The target is a bacteriocin immunity protein from Actinomycetes, or possibly one domain of it, and the binder is an antibody Fv.

Target sequence: MNIEIEDFIDVLNEGLKKYLKQNNYSVDKSFYDQLEKKLHHELSRPFNEQLFTPTQLLNNYVQKNLNSTLRLTPFDLGEEFRSTLLRWGVAKAKFLDE

Starting design: VH: QVQLVQSGAEVKKPGSSVKVSCKASGGSSIRDAISWVRQAPGQGLEWMGWIYLVHGTPNYAQKFQGRVIITADESSNTAYMELNSLKSEDTAVYYCAKFIYERVESSGRRFWKLKVIWGQGTMVTVSS VL: DIVLTQTPLSLPVSLGDQASISCRSSQSLLQLLLPSSFHWYLQKPGQSPKLLIYKTSNRASGVPDRFSGSGSGTDFTLKISRVEAEDLGVYFCSQNVYNRPVTFGAGTKLELK

Predicted starting complex, target first:
């Protein structure tokens, strides 16, 4: 039973970190700090005001700040990311149906 | 140790507005949020909304949507709650509370430790 | 909104008694599949609330080990193994579910018989 948006964002960030390390991308702390800020800003909003899925947020950020040809999928980002994304999707659908 | 200091008590007429400030000592991380909670005399706690201090993103309780404005000034580490179109049932003590998250790793497990620091409260009295 | 129902609303005790306060959620916090937290606060007369237990069972800094929290899903419990005078006041349960409003229970007043 947890938590806070913080655990949610932590899983998303760790998925990207793992992908970038495995594929030999080198980024500094500033890259992750800016990403965390963008994720926190969007995912802190009510579901009906969120403009992007977590996967879209990561792709938009990576394409702008690292490699414009990257197209990340939930599979690329690992099992924990996929599980978290599924839970996010179910929660959003339930919120919008209510 | 973090402390929250709120602005002083206010007496207001119906139809007017009130703006309560909440200054937190120390700095804030992106995860730190200020929650606004009110308590009518002899009653329980009612959540009004919150704001993340660093990126300034507010969230409002449905009941107060359209009447409450929550803002933050990152440079002064201060949050504000403005309640418009005041009614007598808005008479309450208004609290701010800062939610502070610290990531702790123990035995390979991630855990977010939580501290919640409350302001002293601001009495707002609405009378005709 | 998720309604939290506290029982009892008033709990008269003698010092040294065990005390148990229940809080029931109108929706299962486990079955929502959303990030969620459940907390307990204590408000002593004339004071602001203070965090007592966070994330169901974790004692906040400075909270004595005679306080314990437990539960999951819909049913949550706060226990005090031996009530002391400083424990008197109103106890509130609270929940925060991602993208849902924060709610509080109505409070349980722990008072002397």
């Amino acid at each position: 039973m947890n938590i806070e948006i913080e655990d949610f964002i932590d899983v998303l960030n760790e998925g990207l970190k793992k992908y970038l390390k495995q594929n030999n991308y080198s980024v500094d702390k500033s890259f992750y700090d800016q990403l965390e800020k963008k994720l926190h800003h969007e995912l802190s909003r009510p579901f009906n005001e969120q403009l992007f899925t977590p996967t879209q947020l990561l792709n938009n950020y990576v394409q702008k700040n690292l490699n414009s040809t990257l197209r990340l999928t939930p599979f690329d980002l690992g099992e924990e990311f996929r599980s978290t994304l599924l839970r996010w999707g179910v929660a959003k659908a339930k919120f919008l149906d209510e | 140790q973090v402390q929250l200091v709120q602005s002083g008590a206010e007496v207001k007429k119906p139809g007017s507005s009130v703006k309560v400030s909440c200054k937190a000592s120390g700095g804030s991380s992106i995860r730190d949020a200020i929650s606004w909670v009110r308590q009518a005399p002899g009653q329980g706690l009612e959540w009004m909304g919150w704001i993340y201090l660093v990126h300034g993103t507010p969230n409002y309780a449905q009941k107060f949507q359209g009447r409450v404005i929550i803002t933050a000034d990152e440079s002064s580490n201060t949050a504000y709650m403005e309640l418009n179109s005041l009614k007598s049932e808005d008479t309450a003590v208004y609290y701010c509370a800062k939610f502070i998250y610290e990531r702790v790793e123990s035995s390979g497990r991630r855990f977010w430790k939580l501290k919640v620091i409350w302001g002293q409260g601001t009495m707002v009295t609405v009378s005709s | 909104d998720i309604v939290l129902t506290q029982t009892p609303l008033s709990l008269p005790v003698s010092l040294g008694d065990q005390a148990s306060i229940s809080c029931r959620s109108s929706q299962s916090l486990l079955q929502l599949l959303l990030p969620s937290s459940f907390h307990w606060y204590l408000q002593k007369p004339g004071q602001s609330p203070k965090l007592l237990i966070y994330k169901t069972s974790n004692r906040a800094s400075g909270v004595p080990d005679r306080f314990s929290g437990s539960g999951s899903g819909t049913d949550f419990t706060l226990k005090i193994s031996r009530v002391e005078a400083e424990d008197l006041g109103v106890y509130f349960c609270s929940q925060n579910v991602y993208n849902r409003p924060v709610t509080f229970g109505a409070g349980t007043k722990l008072e002397l018989k």

All structures and binding effects described here are computed predictions, not measurements. Numbering runs sequentially along each chain rather than by an antibody scheme. Binder residues are labelled heavy or light, and the partners they contact belong to the target.

In the starting design, the heavy chain lies against helical residues Lys37, His40, His41 and Ser44, and its arginines pair with the acidic Glu6, Asp10 and Glu36. Light CDR-L1 meets the target's N-terminal stretch, while CDR-L3 reaches Leu43 and the loop from Arg45 to Gln50. This design is the first running best.

## Candidate 1: light 97 and 99

Light p.Val97Tyr + p.Asn99Gln alters CDR-L3. Light Val97 has no lasting contact, whereas light Asn99 rests against Pro46 and Phe47 and hydrogen-bonds to the backbone of Arg45 and Phe47. The pair yields a binder predicted to grip the target more firmly, and it becomes the running best. The tyrosine finds no steady partner, and the glutamine repeats the asparagine's contacts. Heavy Thr57 now meets Arg45, and light Leu33 meets Arg87 and Val90, so the benefit may be a better overall seating.

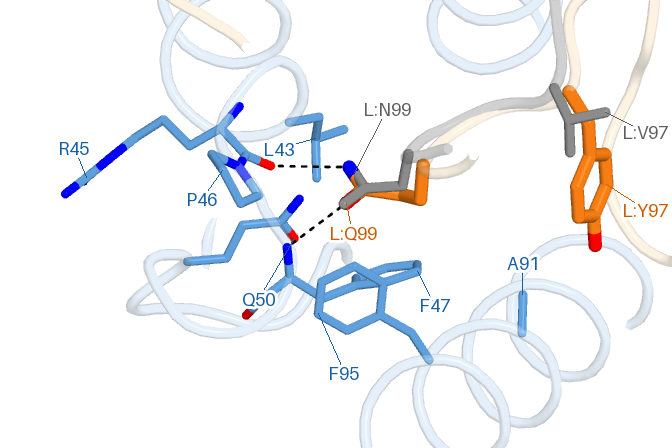
Light p.Val97Tyr + p.Asn99Gln near target Arg45, Pro46 and Phe47, with old side chains gray, new ones orange and target residues blue. These views use one predicted model apiece and draw its polar contacts as dashes; the description keeps to bonds found in a majority of the models.

## Candidate 2: light 98 and 99

Light p.Tyr98Val + p.Gln99Met changes adjacent CDR-L3 residues. Light Tyr98 nestles among Ile5, Phe8, Leu43 and Phe47 and hydrogen-bonds to Gln50 and the Leu43 backbone, while light Gln99 bonds to the loop's backbone. The modelled interface is far less stable, and the running best stands. No reliable pose emerges, plausibly because valine is too small for the hydrophobic site and neither new side chain can donate a hydrogen bond.

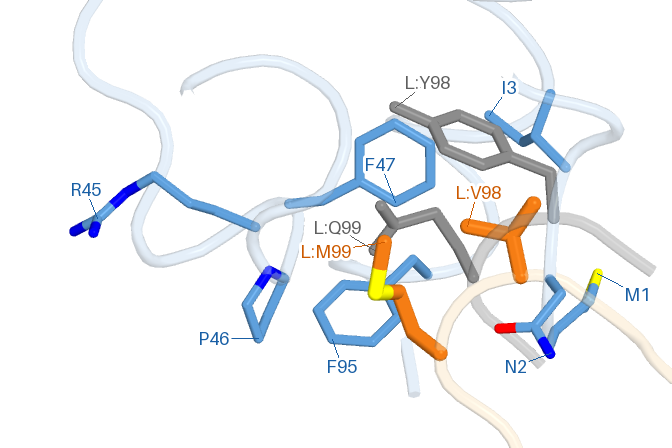
Light p.Tyr98Val + p.Gln99Met near target Arg45, Pro46 and Phe47.

## Candidate 3: heavy 52 and light 100

Heavy p.Tyr52Leu + light p.Arg100Glu replaces a CDR-H2 ring lying against His40 and Ser44 and a CDR-L3 arginine paired with Glu98. This form is predicted to perform far worse than the running best and is dropped. It cannot be placed with confidence. Losing the tyrosine or bringing a negative charge toward Glu98 could each be responsible.

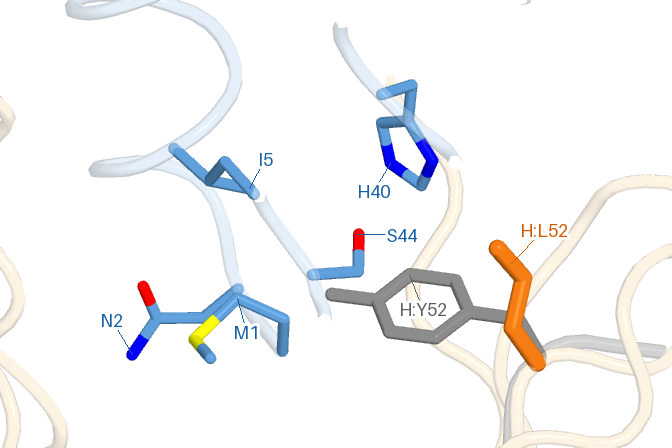
Heavy p.Tyr52Leu, laid onto the earlier design's pose, beside target His40 and Ser44.

## Candidate 4: heavy 30 and 110

In heavy p.Ile30Tyr + p.Arg110Asp, the outgoing CDR-H1 isoleucine touches Lys37 and His40, and the CDR-H3 arginine lies along Asp10 and forms a salt bridge with Glu14. The variant's predicted affinity increases greatly, making it the running best. Heavy Tyr30 spans Glu36, Lys37 and His40, heavy Asp110 only grazes Asp10, and heavy Arg103 gains a salt bridge to Glu36. Broader coverage of the helix by the ring is a plausible cause, though neither replacement is tested alone.

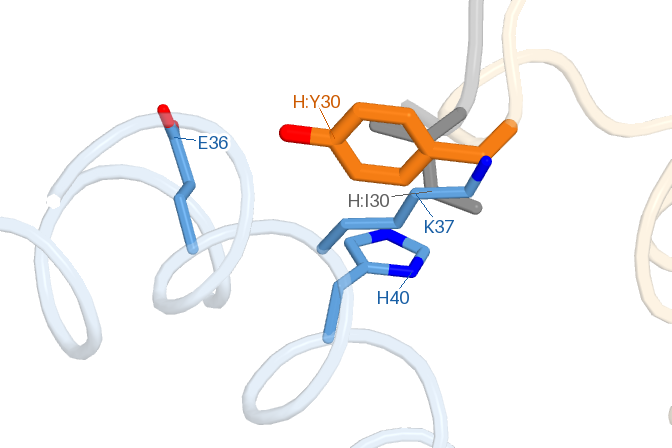
Heavy p.Ile30Tyr beside target Glu36, Lys37 and His40.

## Candidate 5: heavy 31

Heavy p.Arg31Gly removes a CDR-H1 side chain that now only brushes Glu6 and His40. It yields a binder expected to grip far less firmly, and is not kept. The model finds no dependable pose. Such faint contacts explain little, but the positive charge may help steer the loop toward this acidic surface, and glycine may also loosen the backbone.

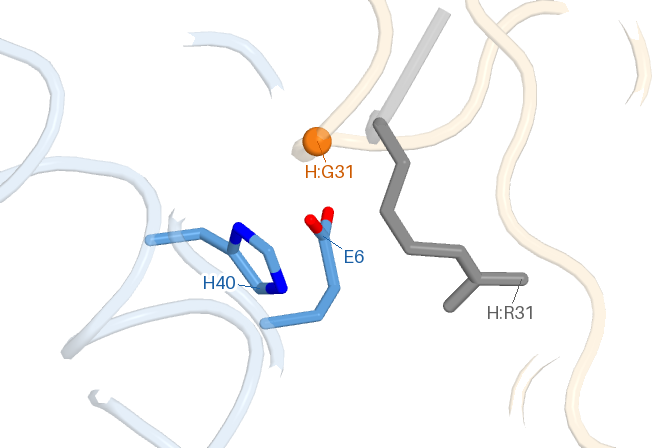
Heavy p.Arg31Gly near target Glu6 and His40.

## Candidate 6: heavy 35 and light 34

Heavy p.Ser35Ala + light p.Leu34Ile changes a CDR-H1 serine without steady target contact and a CDR-L1 leucine touching Phe47, Trp88 and Ala91. The computed interface is less stable, so both are discarded. The alanine also stays clear of the target, the isoleucine loses Phe47, and heavy His55 loses its hydrogen bond to His40. Branching nearer the backbone may shorten the isoleucine's reach, although an indirect effect of the alanine remains possible.

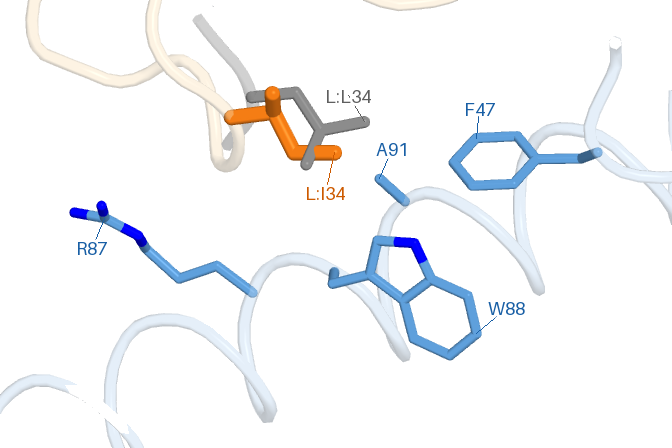
Light p.Leu34Ile among target Phe47, Trp88 and Ala91.

## Candidate 7: heavy 110 and light 55

Heavy p.Asp110Lys + light p.Lys55Ser exchanges an aspartate at the edge of Asp10 and a CDR-L2 lysine paired with Asp7. The predicted performance is far worse, and the running best is unchanged. No convincing pose is found. A lysine near Asp10 looks complementary, which casts suspicion on the lost light-chain salt bridge, but the two effects cannot be separated.

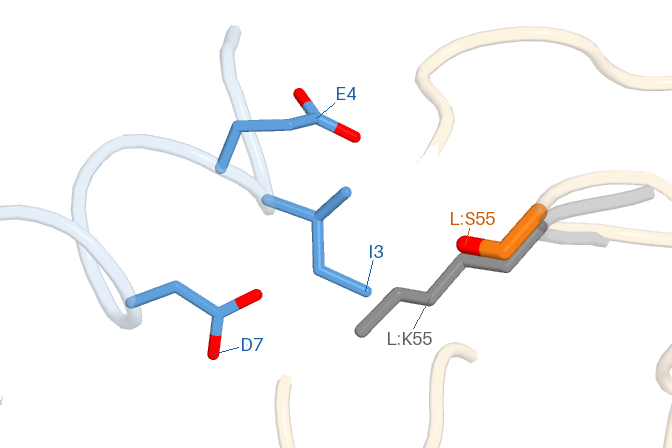
Light p.Lys55Ser, laid onto the earlier design's pose, near target Glu4 and Asp7.

## Candidate 8: light 100

Light p.Arg100Leu replaces the CDR-L3 arginine that forms a salt bridge with Glu98. Predicted affinity increases, and this candidate becomes the running best. The leucine merely skims Met1, but the pose shifts. Light Leu33 leaves Arg87 and Val90, the light Ser28 backbone bonds to Asn2, and light Leu34 meets Asp7. Releasing the salt bridge may let the light chain settle around the target's N-terminus, even though heavy Asp110 now lies close to the like-charged Asp10.

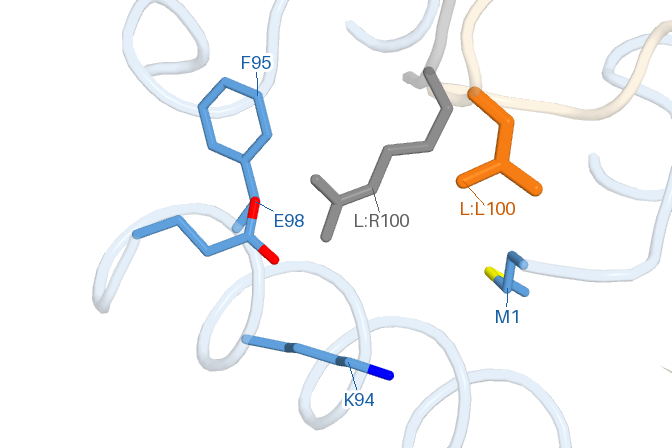
Light p.Arg100Leu with target Met1, Lys94, Phe95 and Glu98.

## Candidate 9: light 31 and 97

Light p.Gln31Phe + p.Tyr97Ile alters a CDR-L1 glutamine that touches Ile3 and bonds to the Glu4 backbone, and a CDR-L3 tyrosine now resting on Asn2 and Ile3. The resulting binder is predicted to grip less firmly and is set aside. The phenylalanine reaches Asn2, Ile3, Thr84 and Arg87 but cannot make the hydrogen bond, and the isoleucine keeps only Asn2. Light Tyr98 also loses its backbone bond to Met1, suggesting a poorer hold on the N-terminus despite new bonds to Glu4 elsewhere.

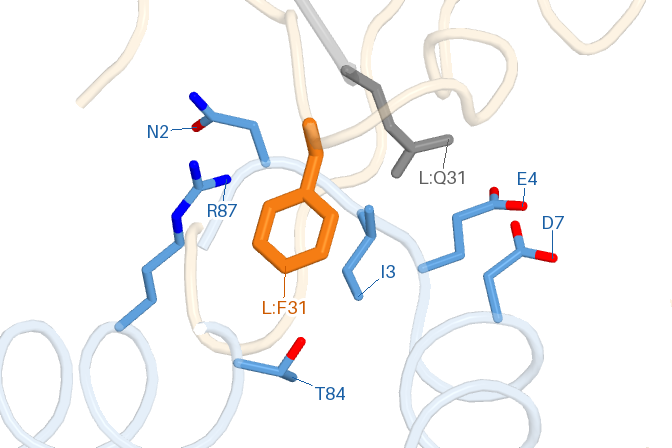
Light p.Gln31Phe near target Asn2, Ile3, Glu4, Thr84 and Arg87.

## Candidate 10: heavy 31 and light 31

Heavy p.Arg31Asn + light p.Gln31Phe replaces an arginine now paired with Glu36 and the glutamine bonded to the Glu4 backbone. The modelled interface is far less stable, and neither replacement is retained. The asparagine touches only His40, the phenylalanine again spreads over the N-terminus, and light Lys55 loses its salt bridge, now to Glu4. Extra nonpolar contact apparently does not compensate for the missing polar links.

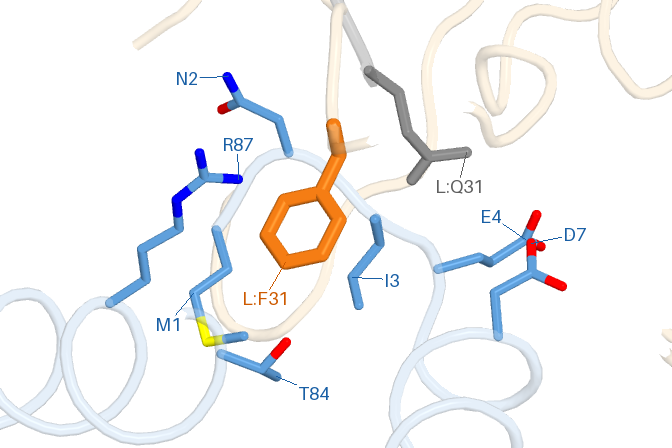
Light p.Gln31Phe near target Met1, Asn2, Ile3, Glu4, Thr84 and Arg87.

## Candidate 11: light 98

Light p.Tyr98Arg replaces a CDR-L3 residue that now contacts Met1, Ile3, Ile5, Phe8, Leu43, Phe47 and Trp88, with hydrogen bonds to Gln50 and the backbone of Met1, Ile3 and Leu43. This form is predicted to perform far worse and is rejected. The arginine instead pairs with Glu6 and bonds to His40. Its charge probably cannot be accommodated in the hydrophobic site, which, as with valine, loses its aromatic occupant.

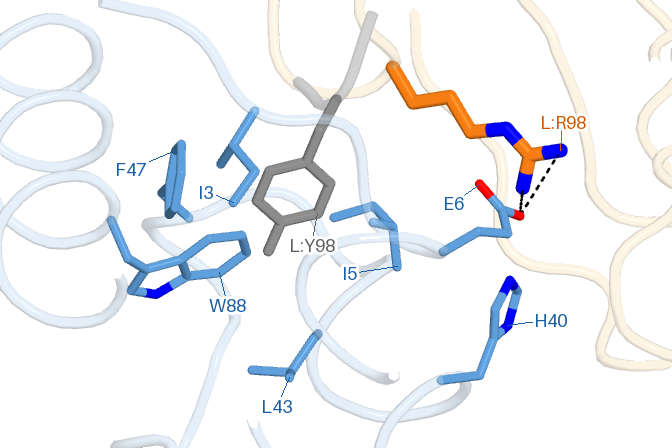
Light p.Tyr98Arg with target Ile5, Glu6, His40, Leu43, Phe47 and Trp88.

## Candidate 12: heavy 52 and 58

Heavy p.Tyr52Phe + p.Pro58Gly changes the CDR-H2 tyrosine against His40 and Ser44 and a proline in marginal contact with Pro46. Computed affinity decreases sharply, and the running best stays. Both new residues keep those contacts, yet the pose shifts and light Ser28 and light Tyr97 lose their contacts with Asn2. Local contacts offer no explanation, though a more flexible loop or the missing hydroxyl might reposition the Fv.

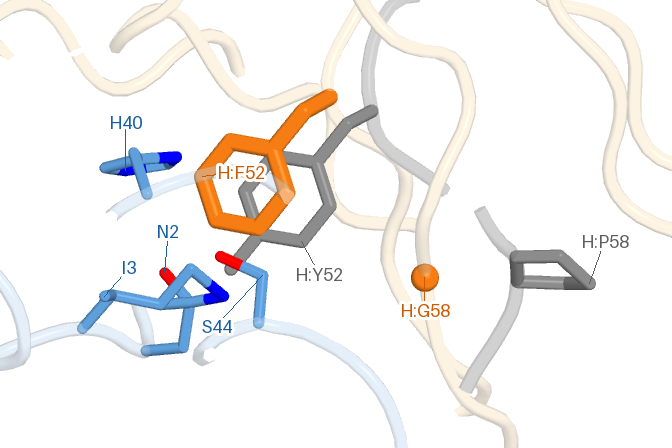
Heavy p.Tyr52Phe + p.Pro58Gly with target His40 and Ser44.

## Candidate 13: heavy 31 and 101

Heavy p.Arg31Ser + p.Tyr101His replaces the partner of Glu36 and a CDR-H3 ring lying against Glu6. The binder is expected to grip far less firmly and is not carried forward. Both new residues touch Glu6, but the pose moves and light Lys55 parts from Glu4. A third uncharged residue at heavy 31 thus accompanies a large loss, supporting a role for the arginine, although the histidine may contribute.

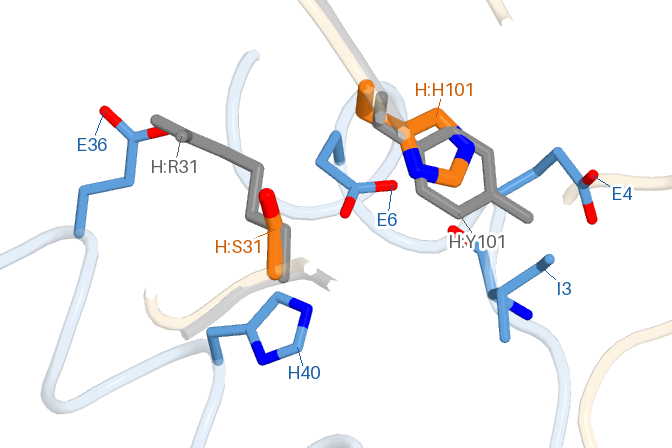
Heavy p.Arg31Ser + p.Tyr101His near target Glu6, Glu36 and His40.

## Candidate 14: heavy 103 and light 37

Heavy p.Arg103Pro + light p.Ser37Tyr changes a CDR-H3 arginine bridging Asp10 and Glu36 and a CDR-L1 serine hydrogen-bonded to Glu4. The predicted interface is far less stable, so the pair is dropped. The tyrosine covers Ile3, Glu4 and Asp7 and bonds to Asp7, while the proline makes no lasting contact. Heavy Arg31 gains salt bridges to Glu6 and Asp10, but heavy Trp112 loses its bond to Asp10. Proline may both forfeit a useful charge and distort the loop.

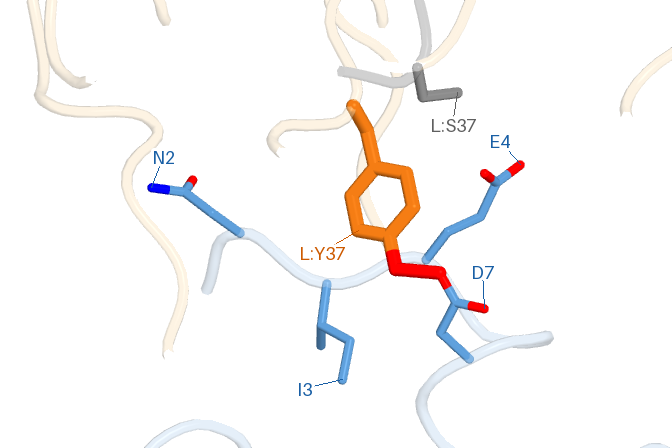
Light p.Ser37Tyr beside target Ile3, Glu4 and Asp7.

## Candidate 15: light 29

Light p.Leu29Val shortens a CDR-L1 residue that scarcely meets Asn2. The form performs far worse in prediction, and the running best holds. The valine has no steady target contact, and Glu4 exchanges its salt bridge with light Lys55 for contact with heavy Tyr101. So slight a direct loss suggests that the leucine mainly supports the loop's shape.

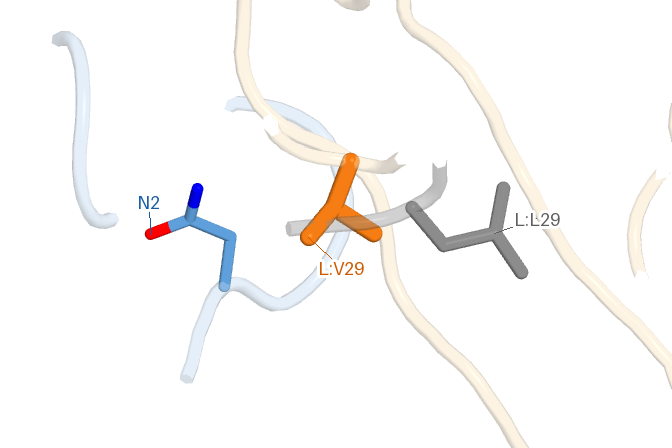
Light p.Leu29Val near target Asn2.

## Candidate 16: light 97 and 100

Light p.Tyr97Phe + p.Leu100Ala trims the CDR-L3 tyrosine on Asn2 and Ile3 and the leucine skimming Met1. Predicted affinity decreases, and the candidate is not adopted. The phenylalanine touches Met1 and Asn2 but not Ile3, and the alanine has no steady partner. Light Tyr98 loses Trp88 and heavy Arg31 loses Glu36, so the smaller residues may subtly alter how the Fv sits.

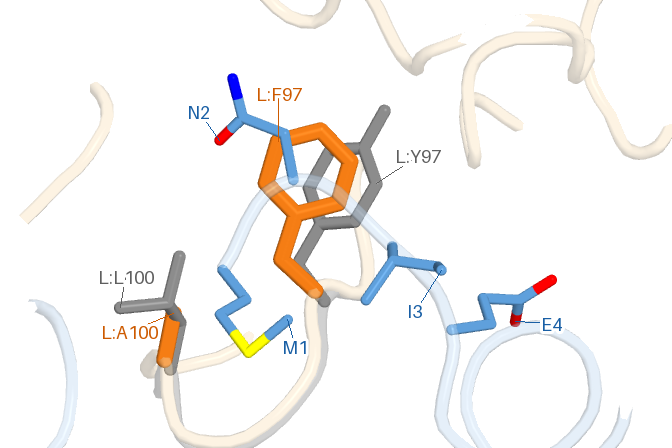
Light p.Tyr97Phe + p.Leu100Ala near target Met1, Asn2 and Ile3.

## What the target favors

The best design overall is candidate 8, carrying heavy p.Ile30Tyr + p.Arg110Asp and light p.Val97Tyr + p.Asn99Gln + p.Arg100Leu. It is predicted to bind far better than the starting design, with a confidently modelled interface.

Final design: VH: QVQLVQSGAEVKKPGSSVKVSCKASGGSSYRDAISWVRQAPGQGLEWMGWIYLVHGTPNYAQKFQGRVIITADESSNTAYMELNSLKSEDTAVYYCAKFIYERVESSGRDFWKLKVIWGQGTMVTVSS VL: DIVLTQTPLSLPVSLGDQASISCRSSQSLLQLLLPSSFHWYLQKPGQSPKLLIYKTSNRASGVPDRFSGSGSGTDFTLKISRVEAEDLGVYFCSQNYYQLPVTFGAGTKLELK

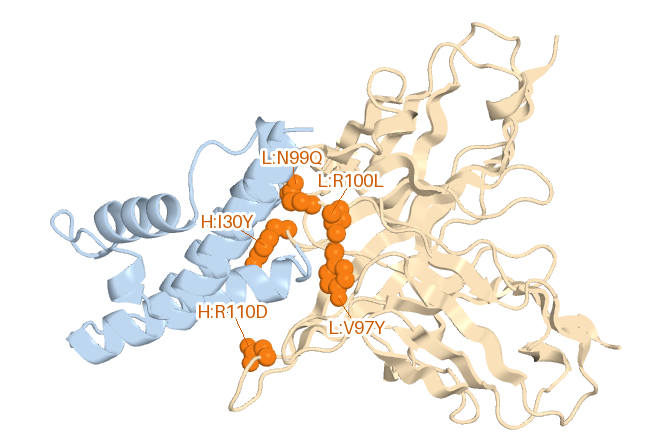
The final complex, with the target pale blue, the binder pale orange and side chains that differ from the start as orange spheres.

The predictions favor an aromatic anchor at light 98, where tyrosine fills the target's hydrophobic site around Ile5, Phe8, Leu43 and Phe47. Beside it, glutamine at light 99 bonds to the target's loop backbone, and leucine is preferred to arginine at light 100. The target's N-terminus appears best served by light Tyr97 and the hydrogen-bonding light Gln31 and light Ser37, with light Leu29 probably shaping CDR-L1. Tyrosines at heavy 30 and 52 cover the helix around target His40, and positive charges at heavy 31, heavy 103 and light 55 complement target Glu36, Asp10 and Glu4. Many of these preferences rest on paired replacements and remain tentative.

The predictions disfavor a small or charged residue at light 98, an uncharged one at heavy 31, and probably glycine or proline introduced into the heavy loops. Salt bridges alone are a poor guide, since those at heavy 110 and light 100 are given up as predicted binding improves.